Binder substitutions against geranyltranstransferase

Target, geranyltranstransferase from Bacillota: MDLNIYKDKIEQWVRNYFNNKPIENKFYIEPMTYSLKVGGKRIRPILMMITYNMYSKNMDSVLPFAAAMEMIHTYSLIHDDLPCMDDDDLRRGKPTNHKVYGEAIATLAGDGLLNEAMIIMFNECLDGDIKKISYRMYYL

Starting binder: DDEEEEMVDELDNPEAKRILRRLLRRVQDGGSREEQAADIKELIDVLLESARRKHRHHGHHHHARSAFADADFDFALALRIAFGILEAQ

Predicted starting complex, target first:
Amino acid sequence: MDLNIYKDKIEQWVRNYFNNKPIENKFYIEPMTYSLKVGGKRIRPILMMITYNMYSKNMDSVLPFAAAMEMIHTYSLIHDDLPCMDDDDLRRGKPTNHKVYGEAIATLAGDGLLNEAMIIMFNECLDGDIKKISYRMYYL
Amino acid sequence: DDEEEEMVDELDNPEAKRILRRLLRRVQDGGSREEQAADIKELIDVLLESARRKHRHHGHHHHARSAFADADFDFALALRIAFGILEAQ
């Protein structure tokens, strides 16, 4: 099994997404991408792509949702590492977001990732059958 | 094999680990789509039950923890979204 093909597609999609953001947003983007870059093996989006690929050859349809899932997961980890939560200084051997940027910026970076994930999935639903996709997300 | 085991190691639930290993092996070996779909549905059920049990047993954790921090919930969500996209096609 060549999981690296899926991982590379997910990481390339994420890079392109944030590279296309307006440059005036750099201060908001940098803390978000820090935690995405130090992320792990991308197992959640890879499993989405494996599952989707069992029934469809068009992996480009699932990629935005896979990227959004990784952003949601990263958001949860940034917030769990905060002093008011688990108070962790390291994650995967690297400084946690709040140790690099401070608690306020780290909190906003997590919120930003969640917001970006929702924007991505909403825009993809506008291109498809929004009721079916929204219905599956609602009843999870 | 080492990459697959690293993926399995992110799960908490031993039964979910066993199912994911079986699924990954079937994907590698070209198992039937029906067998793979059954593995995925079983995995979702086990992961959601595991996440519900953890929620019931958080007696000494009082801070608001996001469901998205729960590895079993995140995997179940990922699988549910993938199926939702397929149905929209």
């Amino acid at each position: 099994m060549d999981l690296n093909i899926y991982k590379d597609k997910i990481e390339q999609w994420v890079r392109n997404y944030f590279n296309n953001k307006p440059i005036e947003n750099k201060f908001y983007i940098e803390p978000m991408t820090y935690s995405l870059k130090v992320g792990g093996k991308r197992i959640r989006p890879i499993l989405m792509m494996i599952t989707y690929n069992m029934y469809s050859k068009n992996m480009d349809s699932v990629l935005p949702f896979a990227a959004a899932m990784e952003m949601i997961h990263t958001y949860s980890l940034i917030h769990d590492d905060l002093p008011c939560m688990d108070d962790d200084d390291l994650r995967r051997g690297k400084p946690t977001n709040h140790k690099v940027y401070g608690e306020a910026i780290a909190t906003l970076a997590g919120d930003g990732l969640l917001n970006e994930a929702m924007i991505i999935m909403f825009n993809e639903c506008l291109d498809g059958d929004i009721k079916k996709i929204s219905y599956r997300m609602y009843y999870l | 094999d080492d990459e697959e085991e690293e993926m399995v190691d992110e799960l908490d639930n031993p039964e979910a680990k066993r199912i994911l290993r079986r699924l990954l092996r079937r994907v590698q070996d070209g198992g039937s789509r029906e067998e793979q779909a059954a593995d995925i549905k079983e995995l979702i059920d086990v992961l959601l039950e595991s996440a519900r049990r953890k929620h019931r047993h958080h007696g000494h954790h009082h801070h608001a923890r996001s469901a998205f921090a729960d590895a079993d919930f995140d995997f179940a969500l990922a699988l549910r979204i993938a199926f939702g996209i397929l149905e929209a096609q």

All structures and outcomes here are model predictions, and experiments might show something different.

1. What does changing Gln28 to Leu in the binder's second helix do? Prediction: affinity is about unchanged. Gln28 only grazes target Met1, while Leu rests against it. Elsewhere, binder Glu10 loses its salt bridge to target Arg44, so gains and losses may cancel. The starting design remains the parent, the best design so far.

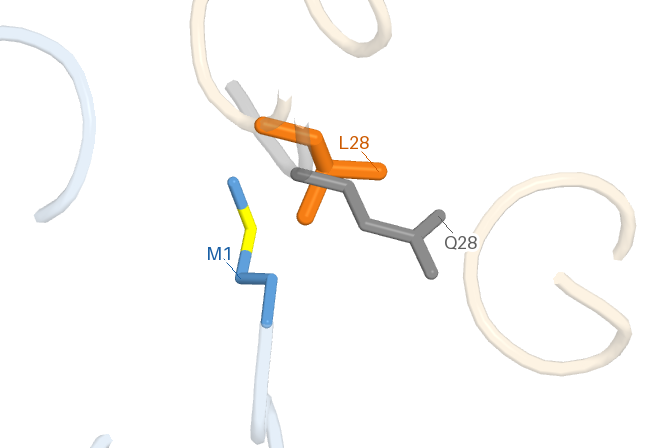
Gln28 to Leu beside target Met1, with the old side chain gray, the new one orange and target residues blue. These views use one predicted model apiece and draw its polar contacts as dashes; the description keeps to bonds found in a majority of the models.

2. How does the binder fare with Met7 to Leu in its first helix and His63 to Asp in a loop? Prediction: it binds about as well as the parent, which stays. Leu7 keeps methionine's contacts with target Ile43 and Ile46 and adds Leu3, while residue 63 hardly meets the target in either form. Salt bridges to target Arg44 and Asp80 are lost. Neither substitution's effect can be separated out.

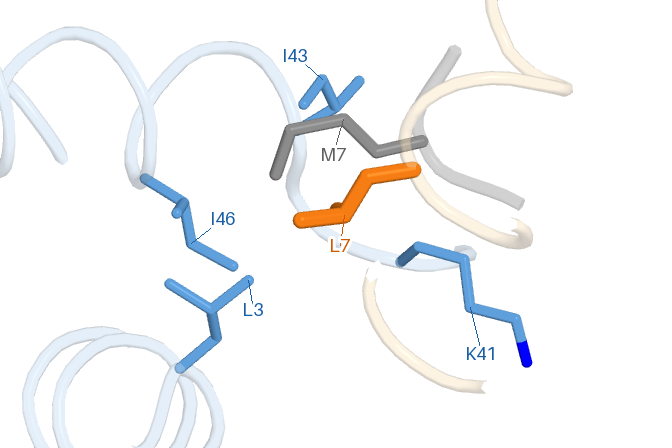
Met7 to Leu near target Leu3, Lys41, Ile43 and Ile46.

3. What follows from Ile85 to Leu in the binder's fourth helix? Prediction: the modelled interface improves. Leu retains the contacts with target Tyr52, Val62 and Phe65 and also reaches Ile133. The two side chains are the same size, so leucine's different branching may fit this hydrophobic patch better. This candidate becomes the parent.

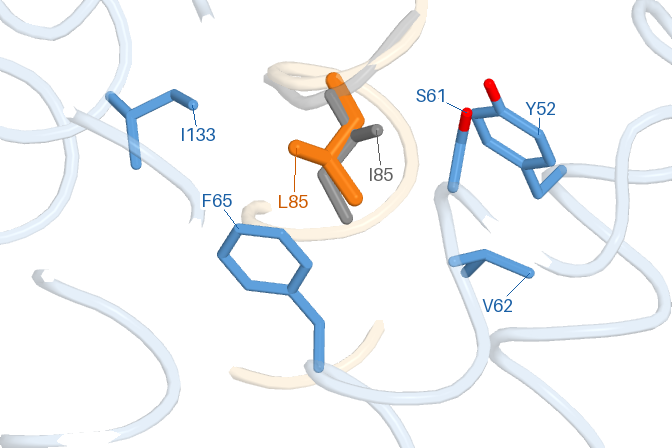
Ile85 to Leu among target Tyr52, Val62, Phe65 and Ile133.

4. Does Glu3 to Gln, in the binder's first helix, matter? Prediction: affinity increases. Both residues hydrogen-bond to target Asn4 and the backbone of Leu3, but Glu also puts a negative charge near target Asp2. Neutral Gln probably helps by removing that repulsion while keeping the bonds. It is carried forward.

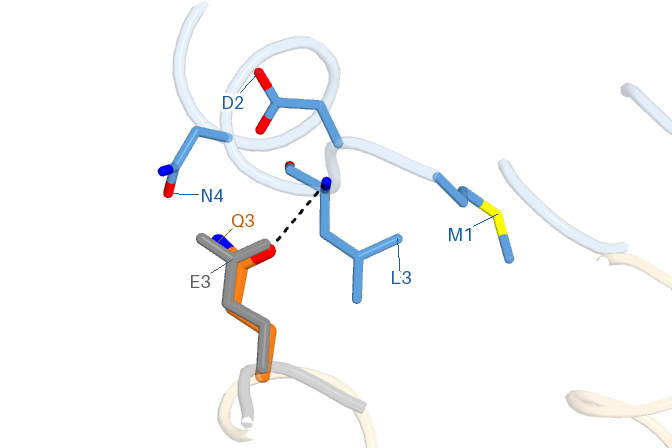
Glu3 to Gln beside target Met1, Asp2, Leu3 and Asn4.

5. What happens with binder Leu85 to Phe? Prediction: a large loss. Phe still touches target Tyr52, but trades Val62 and Phe65 for Ser61 and Ile133. The rigid ring seems unable to settle where leucine sits, despite being hydrophobic. Leu85 stays.

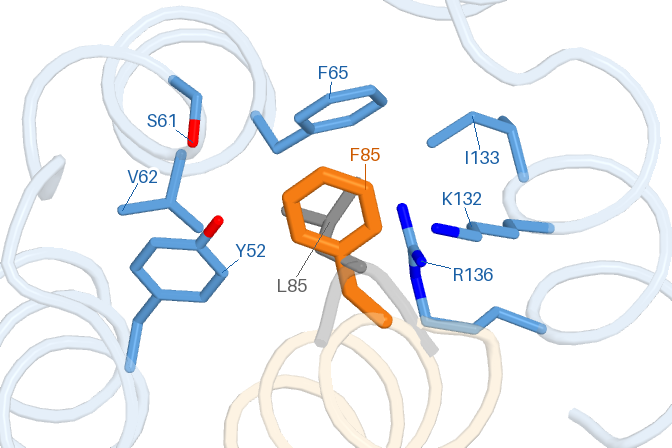
Leu85 to Phe near target Tyr52, Ser61, Val62, Phe65 and Ile133.

6. What about Gln36 to Leu in the binder's third helix? Prediction: the candidate probably binds worse. Leu keeps the contact with target Met54 and adds Tyr55, but neighboring binder Ala37 loses its backbone hydrogen bond to Tyr55. Binder Leu23 also leaves Met54, and these losses may outweigh the extra hydrophobic contact. The parent is unchanged.

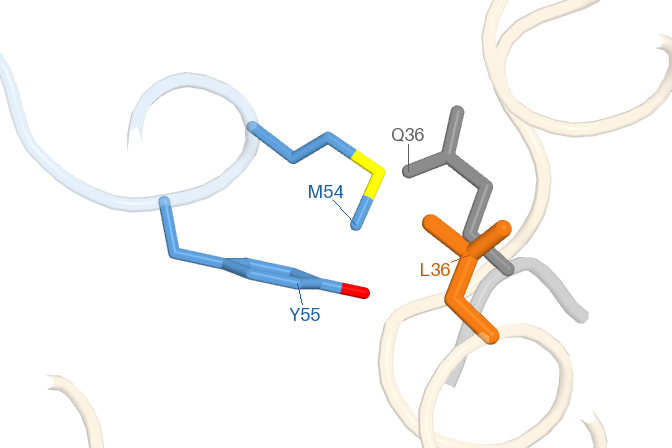
Gln36 to Leu beside target Met54 and Tyr55.

7. How does binder Met7 to Leu perform alone? Prediction: affinity decreases. Met lies against target Ile43, Ile46 and Leu47, and the shorter Leu gives up Ile46. Salt bridges from binder Glu6 to target Lys41 and from binder Glu10 to target Arg44 also disappear, suggesting that the first helix sits less snugly. The parent keeps Met7.

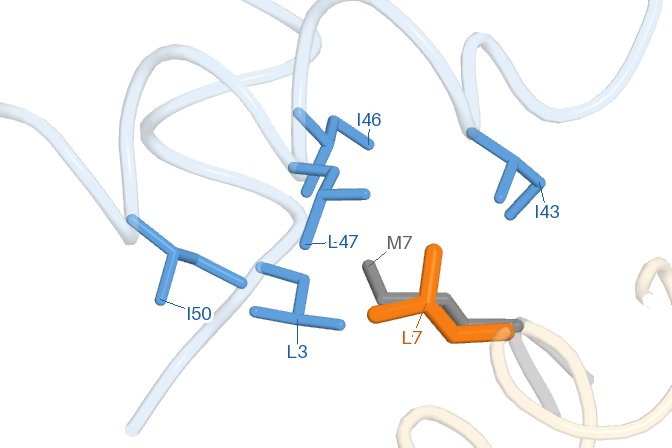
Met7 to Leu near target Leu3, Ile43, Ile46 and Leu47.

8. What comes of pairing Arg33 to Glu in the binder's third helix with Phe68 to Tyr in a loop? Prediction: the modelled interface deteriorates sharply. Arg33 leans on target Tyr55 and forms a backbone hydrogen bond with it, whereas Glu scarcely reaches it. Phe68 contacts target Ile72 and has a backbone hydrogen bond with Ser76, but Tyr holds no lasting contact. Nearby binder Arg65 also lets go of target Met85 and Asp86. Either substitution could be responsible, and both are dropped.

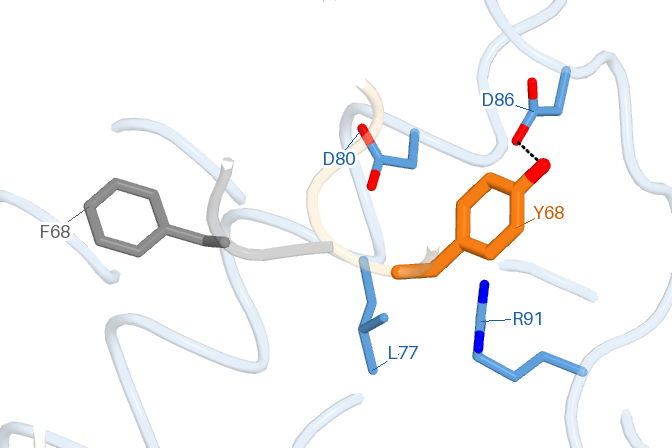
Phe68 to Tyr near target Leu77, Asp80, Asp86 and Arg91, with the old binder overlaid on the new pose.

9. What is the effect of Ile40 to Tyr and Ala82 to Trp, in the binder's third and fourth helices? Prediction: the effect is negative. Tyr40 keeps target Thr51 but loses Met54. Ala82 touches Thr51, while Trp hydrogen-bonds to it and to the backbone of target Met48, and reaches Tyr52 and Val62. The binder moves on the target, perhaps to accommodate the added bulk, though neither ring can be blamed alone. The parent stands.

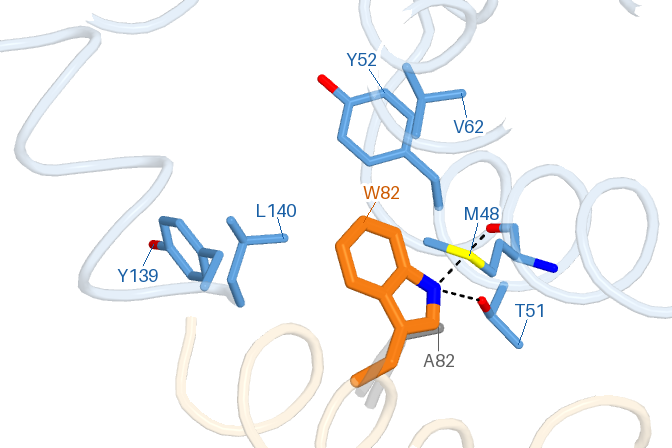
Ala82 to Trp near target Met48, Thr51, Tyr52 and Val62, with the old binder overlaid on the new pose.

10. How does Ala71 to Phe in the binder's fourth helix turn out? Prediction: the candidate binds far worse. Ala only brushes target Arg44, while Phe presses against it. The salt bridges from binder Glu6 and Glu10 to target Lys41 and Arg44 vanish, so the ring may crowd this charged patch. Ala71 stays.

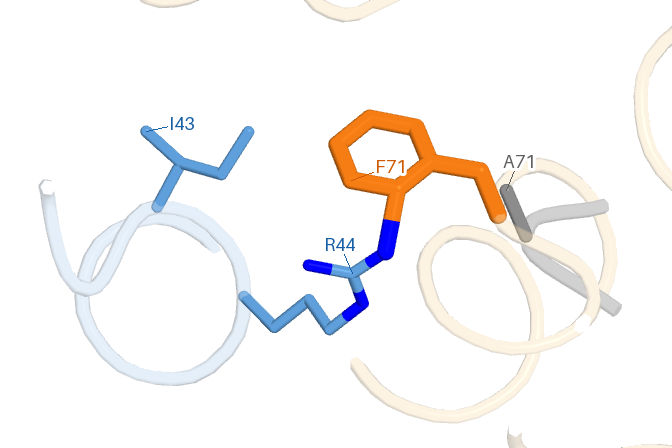
Ala71 to Phe beside target Ile43 and Arg44.

11. What if binder Met7 to Leu comes with Leu86 to Gly in the fourth helix? Prediction: a gain. Leu7 holds target Ile43 and Ile46 and trades Leu47 for Leu3, while binder Leu20 picks up Leu47. Gly86 largely gives up leucine's contacts with target Tyr52 and Tyr55. Met7 to Leu alone was a predicted loss on this same parent, so Gly86 appears to make the difference, at least alongside Leu7. The contacts do not explain why. Both substitutions enter the parent.

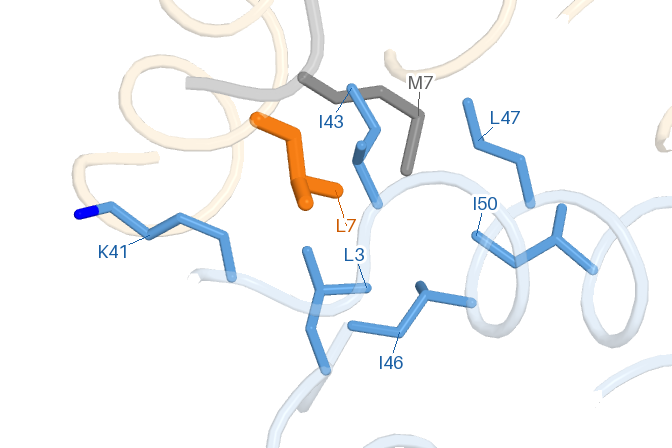
Met7 to Leu near target Leu3, Ile43, Ile46 and Leu47.

12. Where does binder Leu85 to Lys lead? Prediction: affinity falls. Lys keeps target Tyr52 and Phe65 and exchanges Ile133 for Ser61 and Val62. Its carbon chain can lie along this patch, but its charge finds no salt bridge and is probably costly to bury. Leu85 is retained.

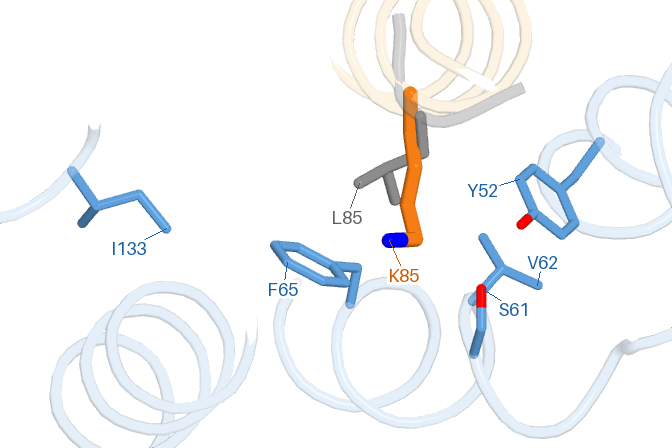
Leu85 to Lys among target Tyr52, Ser61, Val62, Phe65 and Ile133.

13. What does Arg65 to Phe in the binder's loop change? Prediction: there is little net effect. The salt bridge to target Asp86 and the contact with Met85 go, and the new ring only skims target Tyr75. Binder Phe68 gains contacts with target Leu114 and Met118, which may compensate. The parent keeps Arg65.

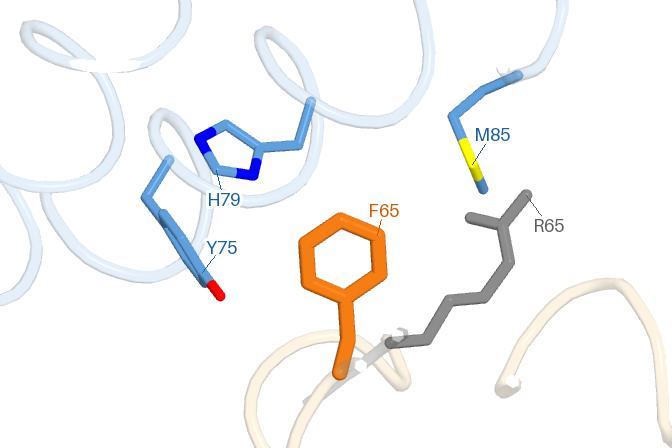
Arg65 to Phe near target Tyr75, His79 and Met85, with the old binder overlaid on the new pose.

14. How does the binder respond to Ala78 to Tyr in its fourth helix? Prediction: affinity decreases greatly. Ala nestles against target Met48 and Met69, whereas Tyr keeps only Met69. Binder Gln3 also loses its hold on target Leu3, suggesting that a ring here disturbs the wider fit. The candidate is set aside.

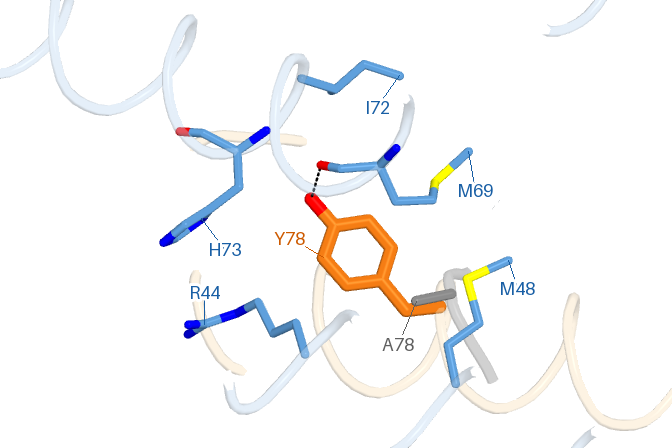
Ala78 to Tyr near target Arg44, Met48, Met69 and His73.

15. And binder Ala78 to Glu? Prediction: the effect is strongly negative. Glu touches both target methionines and Arg44, but forms no salt bridge, and the binder is displaced. Together with the Tyr result, this suggests a tight, nonpolar site with little room beyond a methyl group. Ala78 stays.

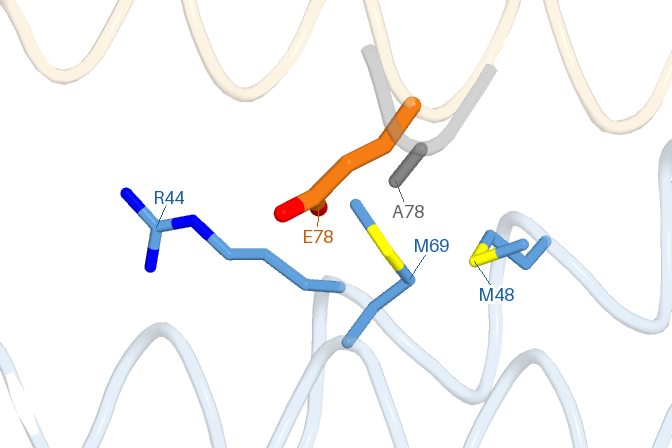
Ala78 to Glu among target Arg44, Met48 and Met69.

16. What results from Leu23 to Phe in the binder's second helix? Prediction: the candidate binds better. In the parent, Leu23 has no persistent target contact, while Phe reaches target Ile50 and Met54. Binder Leu24 also gains Ile50, although binder Ile40 loses Met54. The ring plausibly fills space that leucine leaves open, and it is kept.

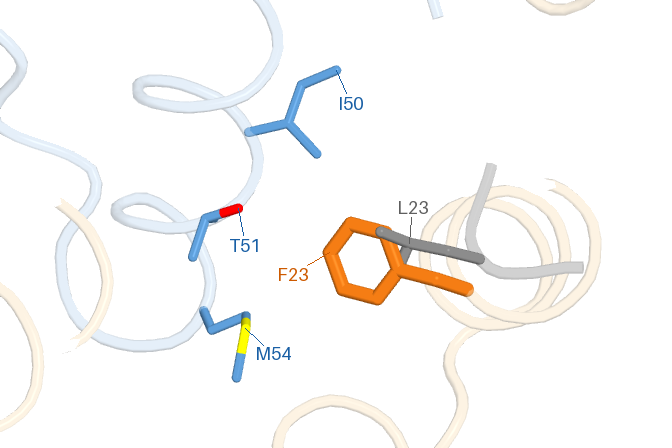
Leu23 to Phe beside target Ile50, Thr51 and Met54.

Candidate 16 is the best design overall, combining Glu3 to Gln, Met7 to Leu, Leu23 to Phe, Ile85 to Leu and Leu86 to Gly. It is predicted to bind far better than the starting binder, and its interface is modelled with confidence.

Final binder: DDQEEELVDELDNPEAKRILRRFLRRVQDGGSREEQAADIKELIDVLLESARRKHRHHGHHHHARSAFADADFDFALALRIAFGLGEAQ

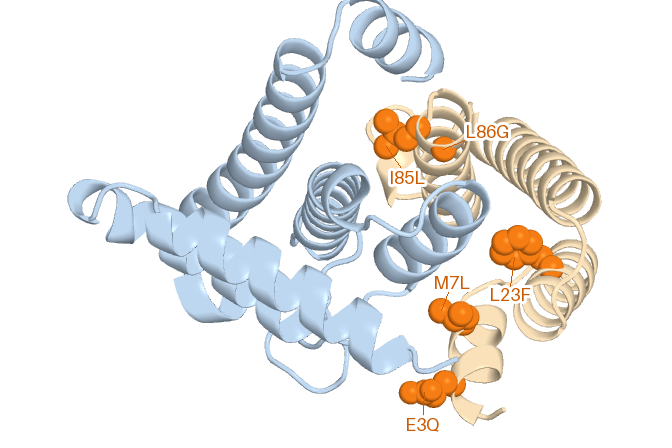
The whole final complex, with the target pale blue, the binder pale orange and side chains that differ from the start as orange spheres.

The predictions favor a closely fitted hydrophobic face over the target helix running from Ile43 to Tyr55 and the neighboring Phe65 and Met69. The binder's fourth helix carries much of this interface through Phe75, Leu77, Ala78, Leu79, Ile81, Ala82, Phe83 and Leu85. Binder Leu7 covers target Ile43, Ile46 and Leu47, though it helps only in the pairing with Gly86.

Among the binder side chains tried, the predictions prefer Ala at 71 and 78, Leu at 85, an aromatic ring at 23 facing target Ile50 and Met54, and a neutral hydrogen-bonding residue at 3 near target Asp2. They support keeping Arg33 with Phe68, Ile40 with Ala82, and probably Gln36, while positions 28 and 65 tolerate the substitutions tried. They disfavor rings at 71, 78 and 85, and unpaired charges at 78 and 85. Added bulk appears useful only where the target leaves room for it.